Target, an antibiotic biosynthesis monooxygenase from unclassified Chloroflexota: MITLTAKLTAAEGKADAMQAALVKMIAEVQAKEPGVMQYALHSVEGQPGVFFFYEQYADDAAFAAHRTTDHMKAFGAALGDLMDGRMELTRLNYIDGVKR

Starting binder, a nanobody: QVKLEESGGGLVQAGGSLRLSCAASERTVGKYNTAWFRQAPGAEREFVAVIFRRRGRTYYADSVKGRFTISRDNAKVTVYLQMNNLKREDTAVYFCAVLPLPTSNDGEYYVGYWGQGTQVTVSS

Structure prediction before any mutation:
Amino acid sequence: MITLTAKLTAAEGKADAMQAALVKMIAEVQAKEPGVMQYALHSVEGQPGVFFFYEQYADDAAFAAHRTTDHMKAFGAALGDLMDGRMELTRLNYIDGVKR
Amino acid sequence: QVKLEESGGGLVQAGGSLRLSCAASERTVGKYNTAWFRQAPGAEREFVAVIFRRRGRTYYADSVKGRFTISRDNAKVTVYLQMNNLKREDTAVYFCAVLPLPTSNDGEYYVGYWGQGTQVTVSS
């Protein structure tokens, strides 16, 4: 299981367009990538235009495939003028959690 | 599928210079966020420099700032790493890498495609 978070900041005036691009990417992942176990988009309270993903991939192969899909290429191109700065990534190591 | 080809590696005396090149097999490398990583013998692969596809913003590892320059051909065919004032510590295999998204310099695990690597050896 590969677990990471991604924080993305929209350029000034681009928050709505960026959210639309992010939601479109989620639909592509849902339809085409059964190895993506979580791909959960959040806004960040108190920080307009800041978006946060919690992401889980079944294994290294699923994560490698995610980075090279055609819809990833399209997503990267769409982010061009929409994003401010760099996407901040943090890889997480699971310790324990509530199971329901 | 993108194939990356590095060139320009070799043997150089300390204080010397080399320029590495990275080209993609089917598309200009300049259409991608492109980075250089390196791996010294017995060490983990480490980030060196990145140039982002949009606006050409660049970032460098602290160990190479002021000595190395990443740049892109205006036709976006080739990405270069100009390495000046080389030190023995710079001896490594240097890898070209494509990042699908503009990630921070610790985003090496988010690399989409790796090159084969080119050896740089800095002698006394």

The target site spans a helical face, including Phe63, Arg67, Met72, Lys73 and Asp81, and a loop and strand from Met83 to Arg91. The binder meets it mainly through CDR2 and CDR3. Numbering is sequential along each chain, not an antibody scheme. All structures and outcomes here are computed, and none has been measured.

Q: How does Tyr109Val with Tyr110Val look for predicted binding?

A: Very poor; it deteriorates sharply. These CDR3 tyrosines lie against target Phe63 and Leu89, with Tyr110 also reaching Met87. With valines, the model cannot place the binder reliably, perhaps because too little side chain remains to cover this hydrophobic patch.

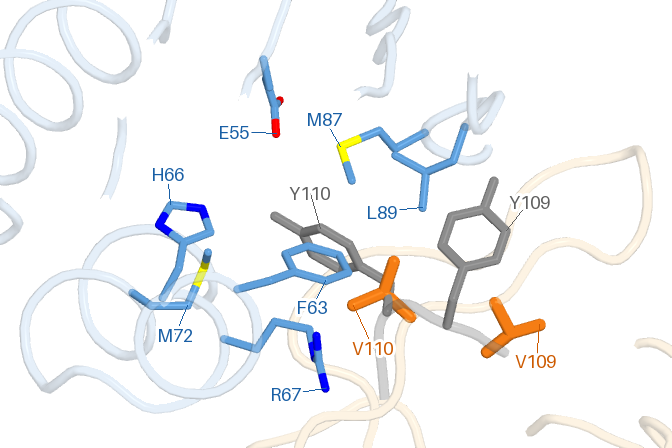
Tyr109Val and Tyr110Val laid onto the earlier pose near target Phe63, Arg67, Met87 and Leu89, with old side chains gray, new ones orange and target residues blue. Only one of the repeated predictions is pictured each time, with dashes for its possible hydrogen bonds; the text follows the consensus of the predictions, so the two can differ.

Q: With Tyr59Ile, is the binder predicted to become less sticky?

A: Yes, less sticky. Tyr59 in CDR2 rests against target Arg86, and the isoleucine variant has no dependable placement. A flat ring may suit arginine's flat, charged end better than a branched chain does.

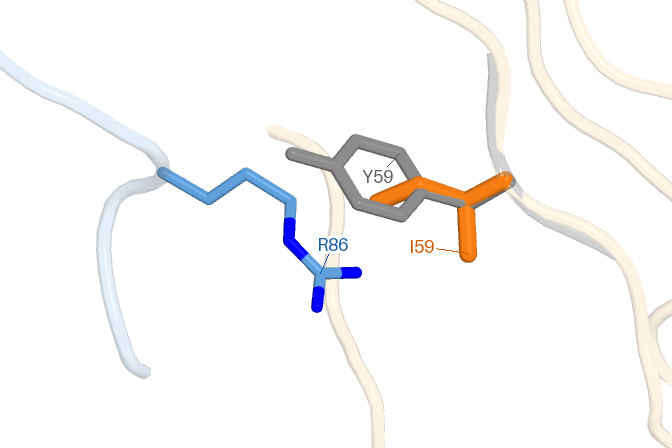
Tyr59Ile laid onto the earlier pose beside target Arg86.

Q: Is modelled binding worse or better with Phe52Leu, Pro102Val and Tyr110Phe?

A: Better, and this becomes the best design so far. In CDR2, residue 52 moves from target Arg86 to Gly85. In CDR3, Val102 trades target Met83 for Arg86 while keeping its backbone hydrogen bond to Met87, and Phe110 gains Met72 but leaves Phe63 and Leu89. Binder Arg53 takes over Arg54's salt bridge to target Asp81, and Arg54 pairs with Asp84. No single mutation can be credited.

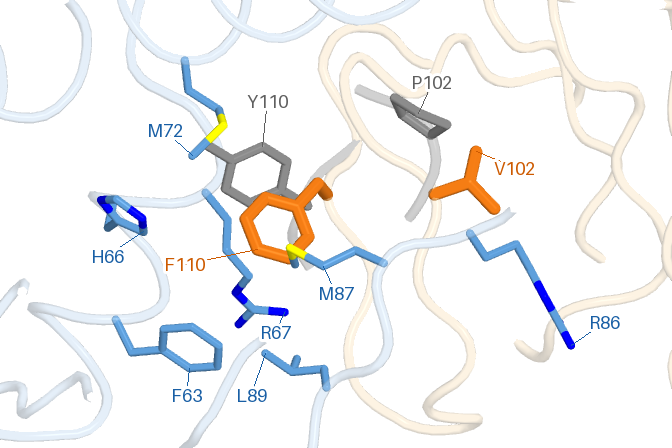
Tyr110Phe and Pro102Val near target Arg67, Met72, Arg86 and Met87, with the old binder laid onto the new pose.

Q: True or false: Pro100Ser, Asn105Trp and Phe110Ile together would boost predicted affinity.

A: False; it goes down. Trp105 spreads from target Leu89 onto Leu4, Phe63, Thr90 and Arg91. However, Ser100 gives up target Met72 and Lys73, and Ile110 keeps only Met72, losing Arg67 and Met87. The added surface apparently fails to offset these CDR3 losses.

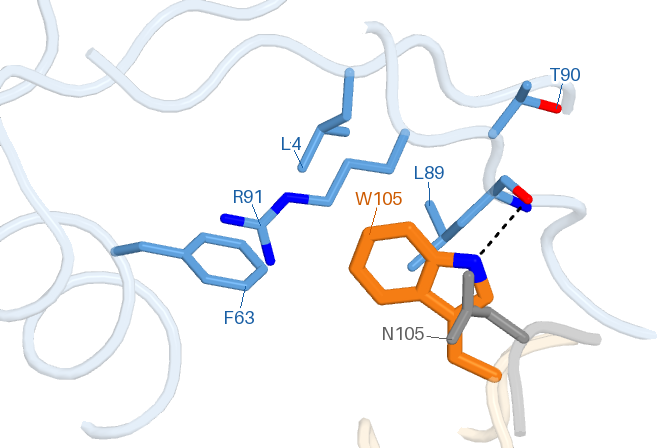
Asn105Trp among target Leu4, Phe63, Leu89, Thr90 and Arg91.

Q: Is Tyr59Phe expected to keep, gain or lose binding?

A: Likely to keep it. Phenylalanine meets target Arg86 as tyrosine does, suggesting that the ring matters more than the hydroxyl. With no clear gain, Tyr59 stays.

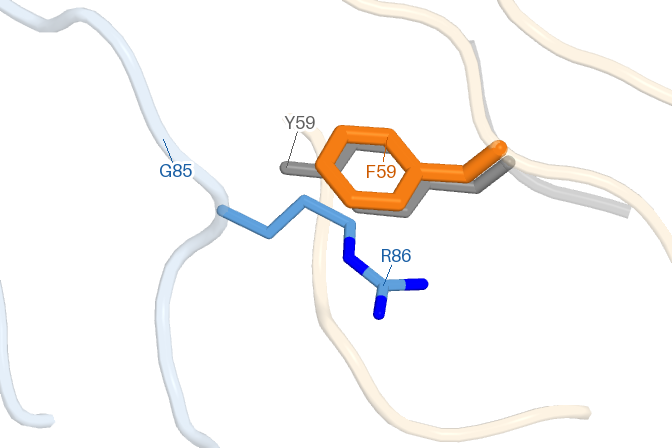
Tyr59Phe beside target Gly85 and Arg86.

Q: Would Val111Ile make the binder better in the model?

A: Probably not; it looks worse. Either side chain only grazes target Arg67 and Thr68, with isoleucine also brushing Lys73. Binder Pro100 loses target Met72 and Tyr113 loses Lys73, so the extra bulk may disturb CDR3.

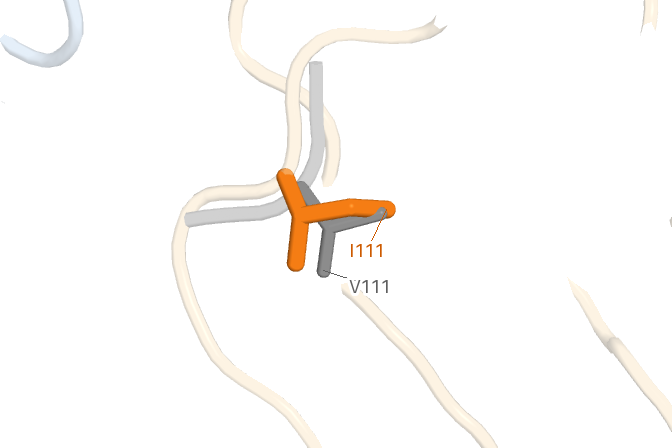
Val111Ile, with no target residue close enough to draw.

Q: How does Leu52Asn with Gly112Trp look for computed binding?

A: Very poor; it falls steeply. Asn52 replaces a nonpolar contact at target Gly85 with a hydrogen bond to its backbone, and Trp112 leans on Lys73, which glycine hardly reaches. Binder Pro100 loses target Met72 and Lys73, and Arg57 loses its salt bridge to Asp84. Tryptophan may crowd CDR3, though either mutation could be responsible.

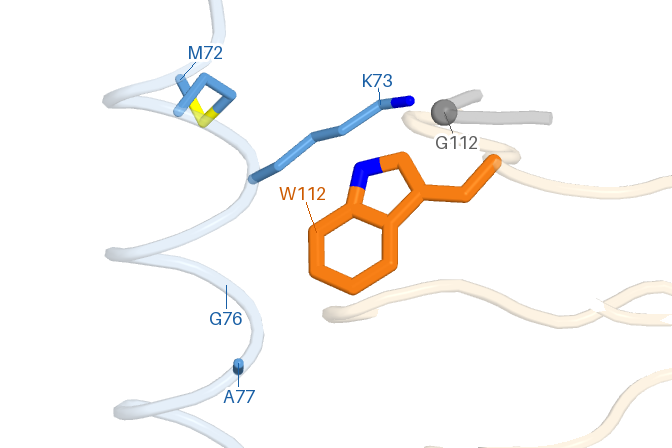
Gly112Trp near target Met72, Lys73, Gly76 and Ala77.

Q: With Phe110Tyr, does the modelled binder become less sticky?

A: No, stickier, and the restored tyrosine is carried forward. Both rings sit against target Arg67, Met72 and Met87, so the contacts do not explain the gain. The hydroxyl may suit the polar edge of this patch.

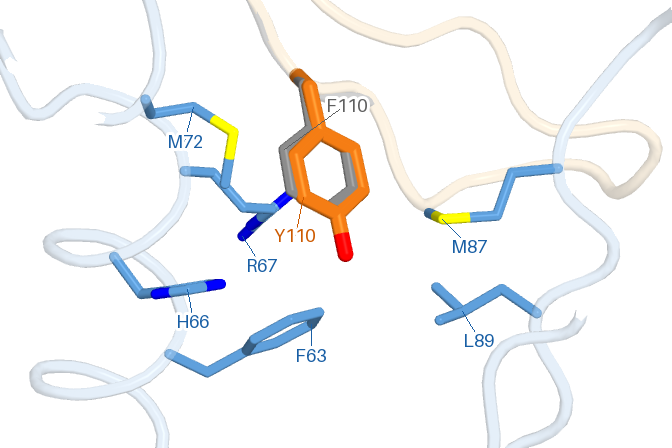
Phe110Tyr among target Phe63, Arg67, Met72 and Met87.

Q: Is predicted binding worse or better with Leu101Ala and Tyr110Ile?

A: Much worse. Leu101 nestles among target Met72, Phe75 and Met87, whereas alanine meets Ala77 and Gly80 as the binder shifts position. Ile110 retains only target Arg67. Stripping both side chains from the methionines probably removes a hydrophobic anchor.

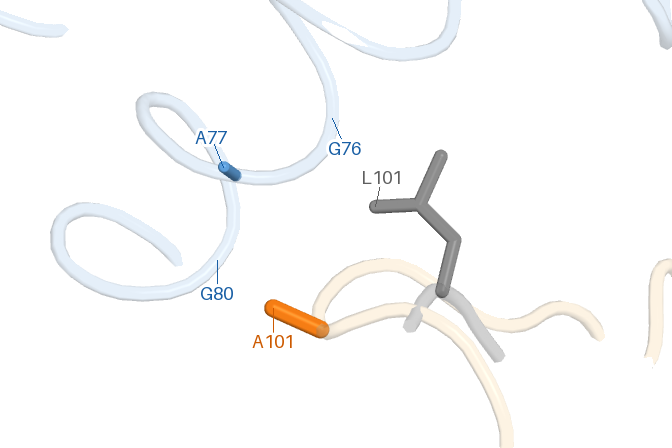
Leu101Ala near target Gly76, Ala77 and Gly80, with the old binder laid onto the new pose.

Q: True or false: Ser104Thr with Gly112Ala would raise computed affinity.

A: True; it goes up, and both mutations are kept. Thr104 preserves the backbone hydrogen bond to target Met87 and adds contact with Arg86 and Glu88. Ala112 exchanges a hydrogen bond to target Lys73 for packing against it, and binder Tyr32 joins in. Each added methyl group plausibly fills a small gap, but their shares are unknown.

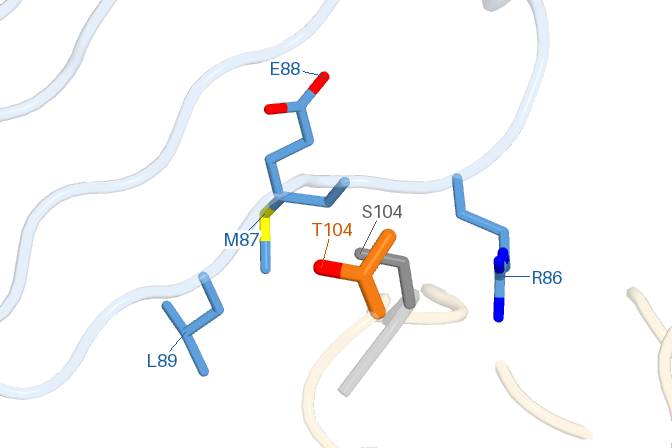
Ser104Thr beside target Arg86, Met87, Glu88 and Leu89.

Q: Is Pro100Ile with Tyr113Asn expected to keep, gain or lose binding?

A: Likely to lose it. Ile100 adds target Lys73 to its Met72 contact, but Asn113 abandons Lys73, and Tyr32 in CDR1 loses Lys73 and Gly76. Weaker aromatic cover of this helix may be the cost.

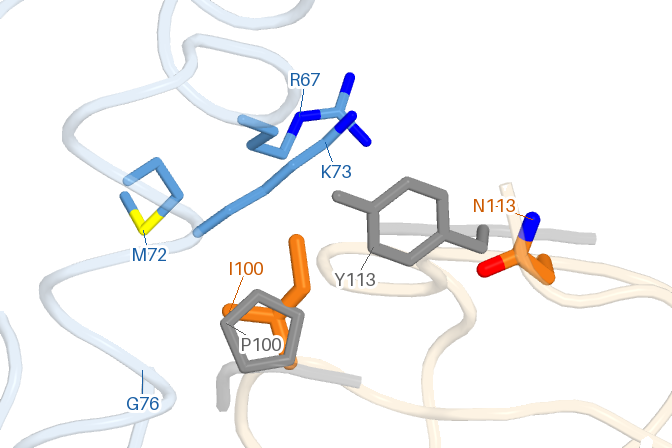
Pro100Ile and Tyr113Asn near target Arg67, Met72, Lys73 and Gly76.

Q: Would Tyr32Gln with Tyr110Trp make a better binder in the model?

A: Probably not; it looks worse. Tyr32 hydrogen-bonds to the backbone of target Lys73 and covers Gly76 and Ala77, while glutamine merely skims Ala77. Trp110 keeps the tyrosine's contacts and adds target Phe63. The contacts point to the CDR1 loss, though neither mutation is tested alone.

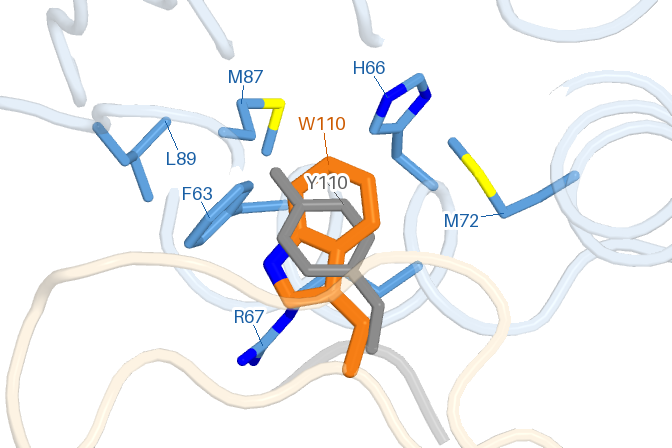
Tyr110Trp among target Phe63, Arg67, Met72 and Met87.

Q: How do Lys31Asn, Arg55Gly and Tyr109Met together look for predicted binding?

A: Very poor; it drops markedly. Residue 31 loses a faint touch on target Gly76 and Ala77, residue 55 has no lasting contact either way, and Met109 loses a backbone hydrogen bond to target Arg67. Binder Arg54 also lets go of target Asp81 and Asp84. Glycine may loosen CDR2, and removing positive charge may hurt near these aspartates.

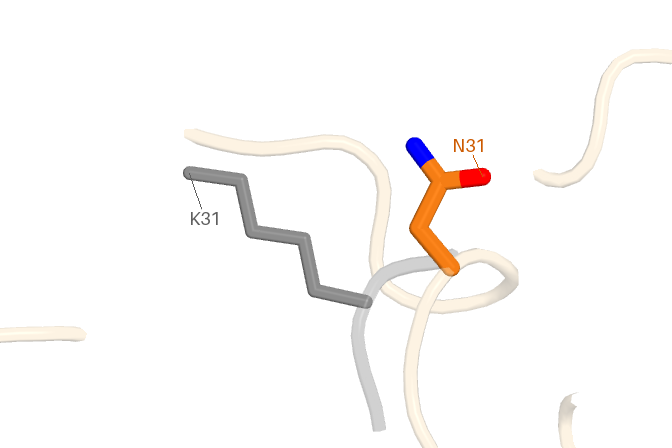
Lys31Asn, with the old binder laid onto the new pose and no target residue close enough to draw.

Q: With Glu108Lys and Val111Ile, is the binder predicted to be less sticky?

A: Yes, far less, and its position becomes uncertain. Glu108 in CDR3 forms salt bridges with target Arg67 and Arg91, which would probably repel a lysine. Val111Ile is unfavorable by itself, so charge reversal may not explain everything.

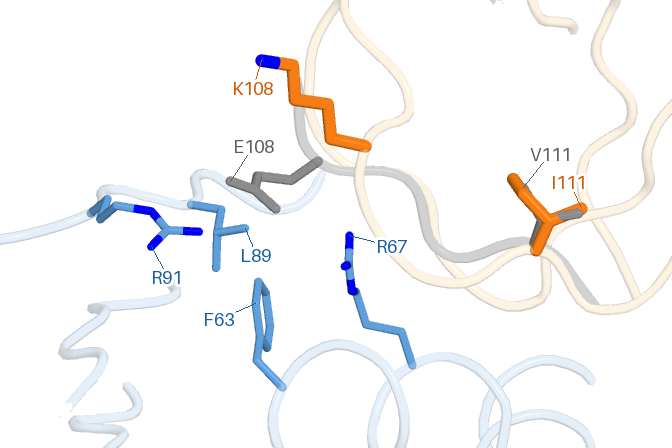
Glu108Lys and Val111Ile laid onto the earlier pose, with target Phe63, Arg67, Leu89 and Arg91.

Q: Is computed binding worse or better with Tyr59Thr and Pro100Ser?

A: Worse. Thr59 scarcely reaches target Arg86, consistent with a preference for a ring there. Ser100 still meets target Met72, but binder Tyr32 slips off Lys73 and Gly76, so both regions may contribute.

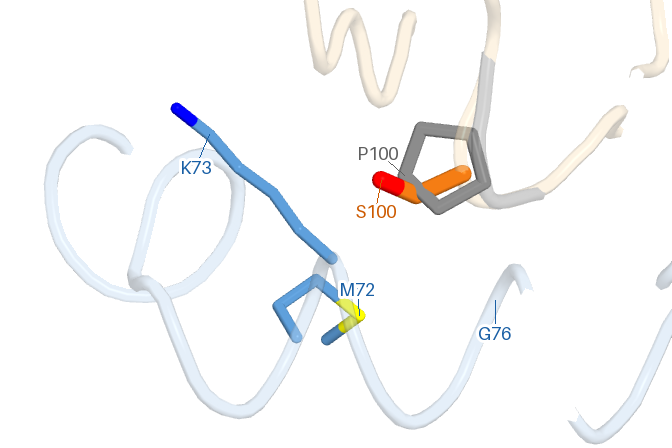
Pro100Ser near target Met72, Lys73 and Gly76.

Q: True or false: Pro100Ala with Tyr109Met would boost modelled affinity.

A: True; it rises, and both join the best design so far. Ala100 keeps target Met72, while Met109 loses the backbone hydrogen bond to Arg67. Binder Leu52 and Arg54 settle against target Asp84, but Arg54 nears the like-charged Lys14, and salt bridges from Arg57 to target Asp84 and Glu108 to target Arg67 disappear. These mixed changes do not readily explain the gain.

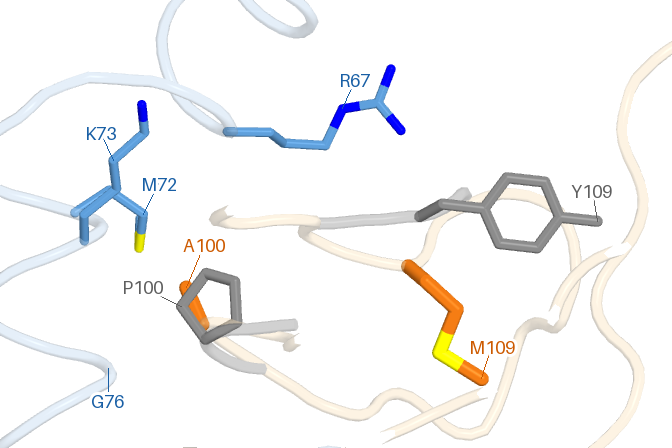
Pro100Ala and Tyr109Met near target Arg67, Met72, Lys73 and Gly76.

Q: Is Tyr59Val with Tyr110Arg expected to keep, gain or lose binding?

A: Likely to lose a great deal, and no reliable binding position emerges. Tyr59 no longer supplies a ring for target Arg86. Arg110 would put a positive charge beside target Arg67, where tyrosine covers the hydrophobic Phe63, Met72 and Met87.

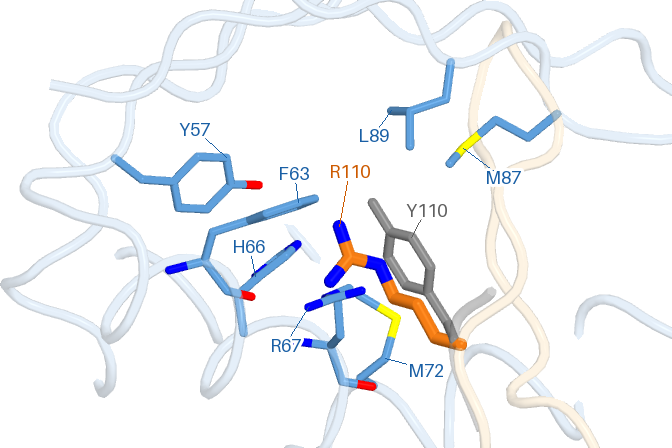
Tyr110Arg laid onto the earlier pose near target Phe63, Arg67, Met72 and Met87.

Q: Would Val102Pro with Thr104Ser improve the modelled binder?

A: Probably not; it looks much worse. Both starting residues keep their backbone hydrogen bonds to target Met87, but Pro102 leaves Arg86 for Met83, and Ser104 loses Arg86, Glu88 and a hydrogen bond to Leu89. Binder Tyr32 also loosens. Valine and threonine favor extended backbones, which may help CDR3 lie along the target's strand.

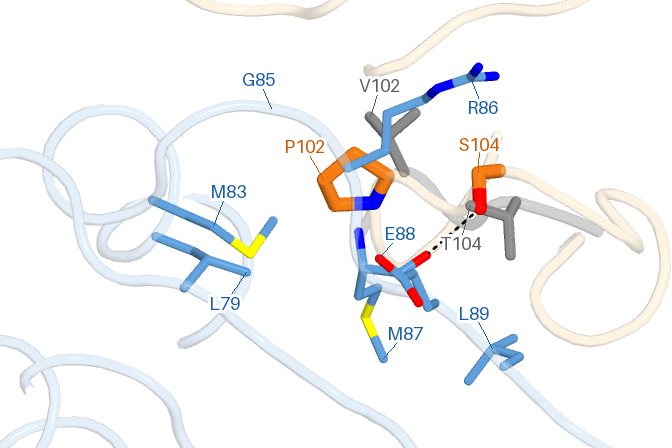
Val102Pro and Thr104Ser along target Met83, Arg86, Met87, Glu88 and Leu89.

Q: How does Tyr59Val alone look for predicted binding?

A: Poor; it deteriorates. Valine still touches target Arg86, but binder Leu52 and Arg57 lose contacts with Asp84. The ring may both cover the arginine and steady CDR2.

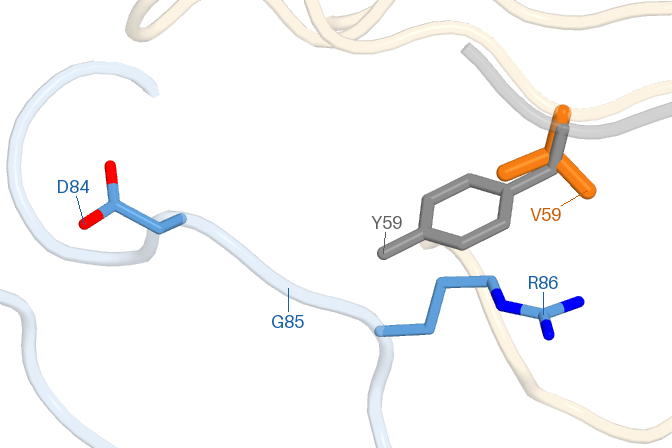
Tyr59Val near target Asp84, Gly85 and Arg86.

The best design overall carries Phe52Leu, Pro100Ala, Pro102Val, Ser104Thr, Tyr109Met and Gly112Ala. It is predicted to bind far better than the starting nanobody, with a confidently modelled interface.

Its sequence: QVKLEESGGGLVQAGGSLRLSCAASERTVGKYNTAWFRQAPGAEREFVAVILRRRGRTYYADSVKGRFTISRDNAKVTVYLQMNNLKREDTAVYFCAVLALVTTNDGEMYVAYWGQGTQVTVSS

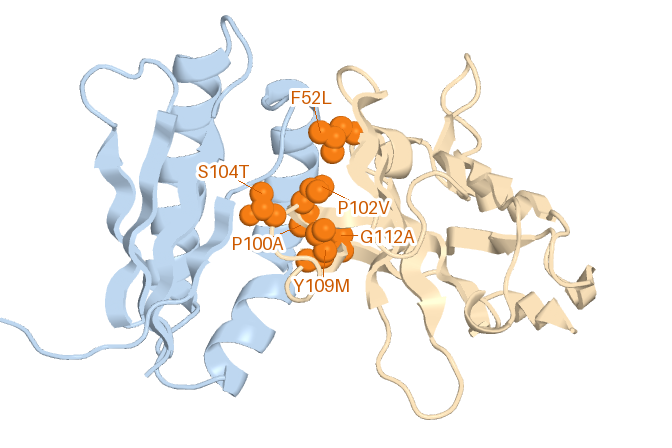
The final complex, with the target pale blue, the binder pale orange and side chains that differ from the start as orange spheres.

For this target, the predictions favor a CDR3 that covers the hydrophobic patch around Met72 and Met87, using leucine at binder position 101 and an aromatic ring, preferably tyrosine, at 110. They favor Val102 and Thr104 hydrogen-bonding to the backbone of target Met87, and alanines at 100 and 112 against the helix, though these preferences come from combined mutations.

Around that core, the favored design places an aromatic residue at 59 against target Arg86, and Tyr32 and Tyr113 near target Lys73. Its charges complement the site, with CDR2 arginines facing target Asp81 and Asp84, and Glu108 facing target Arg91. The predictions argue against losing the ring at 59 or enlarging Val111 to isoleucine and, less directly, against shrinking 101 or 110, tryptophan at 112 and positive charge at 108 or 110.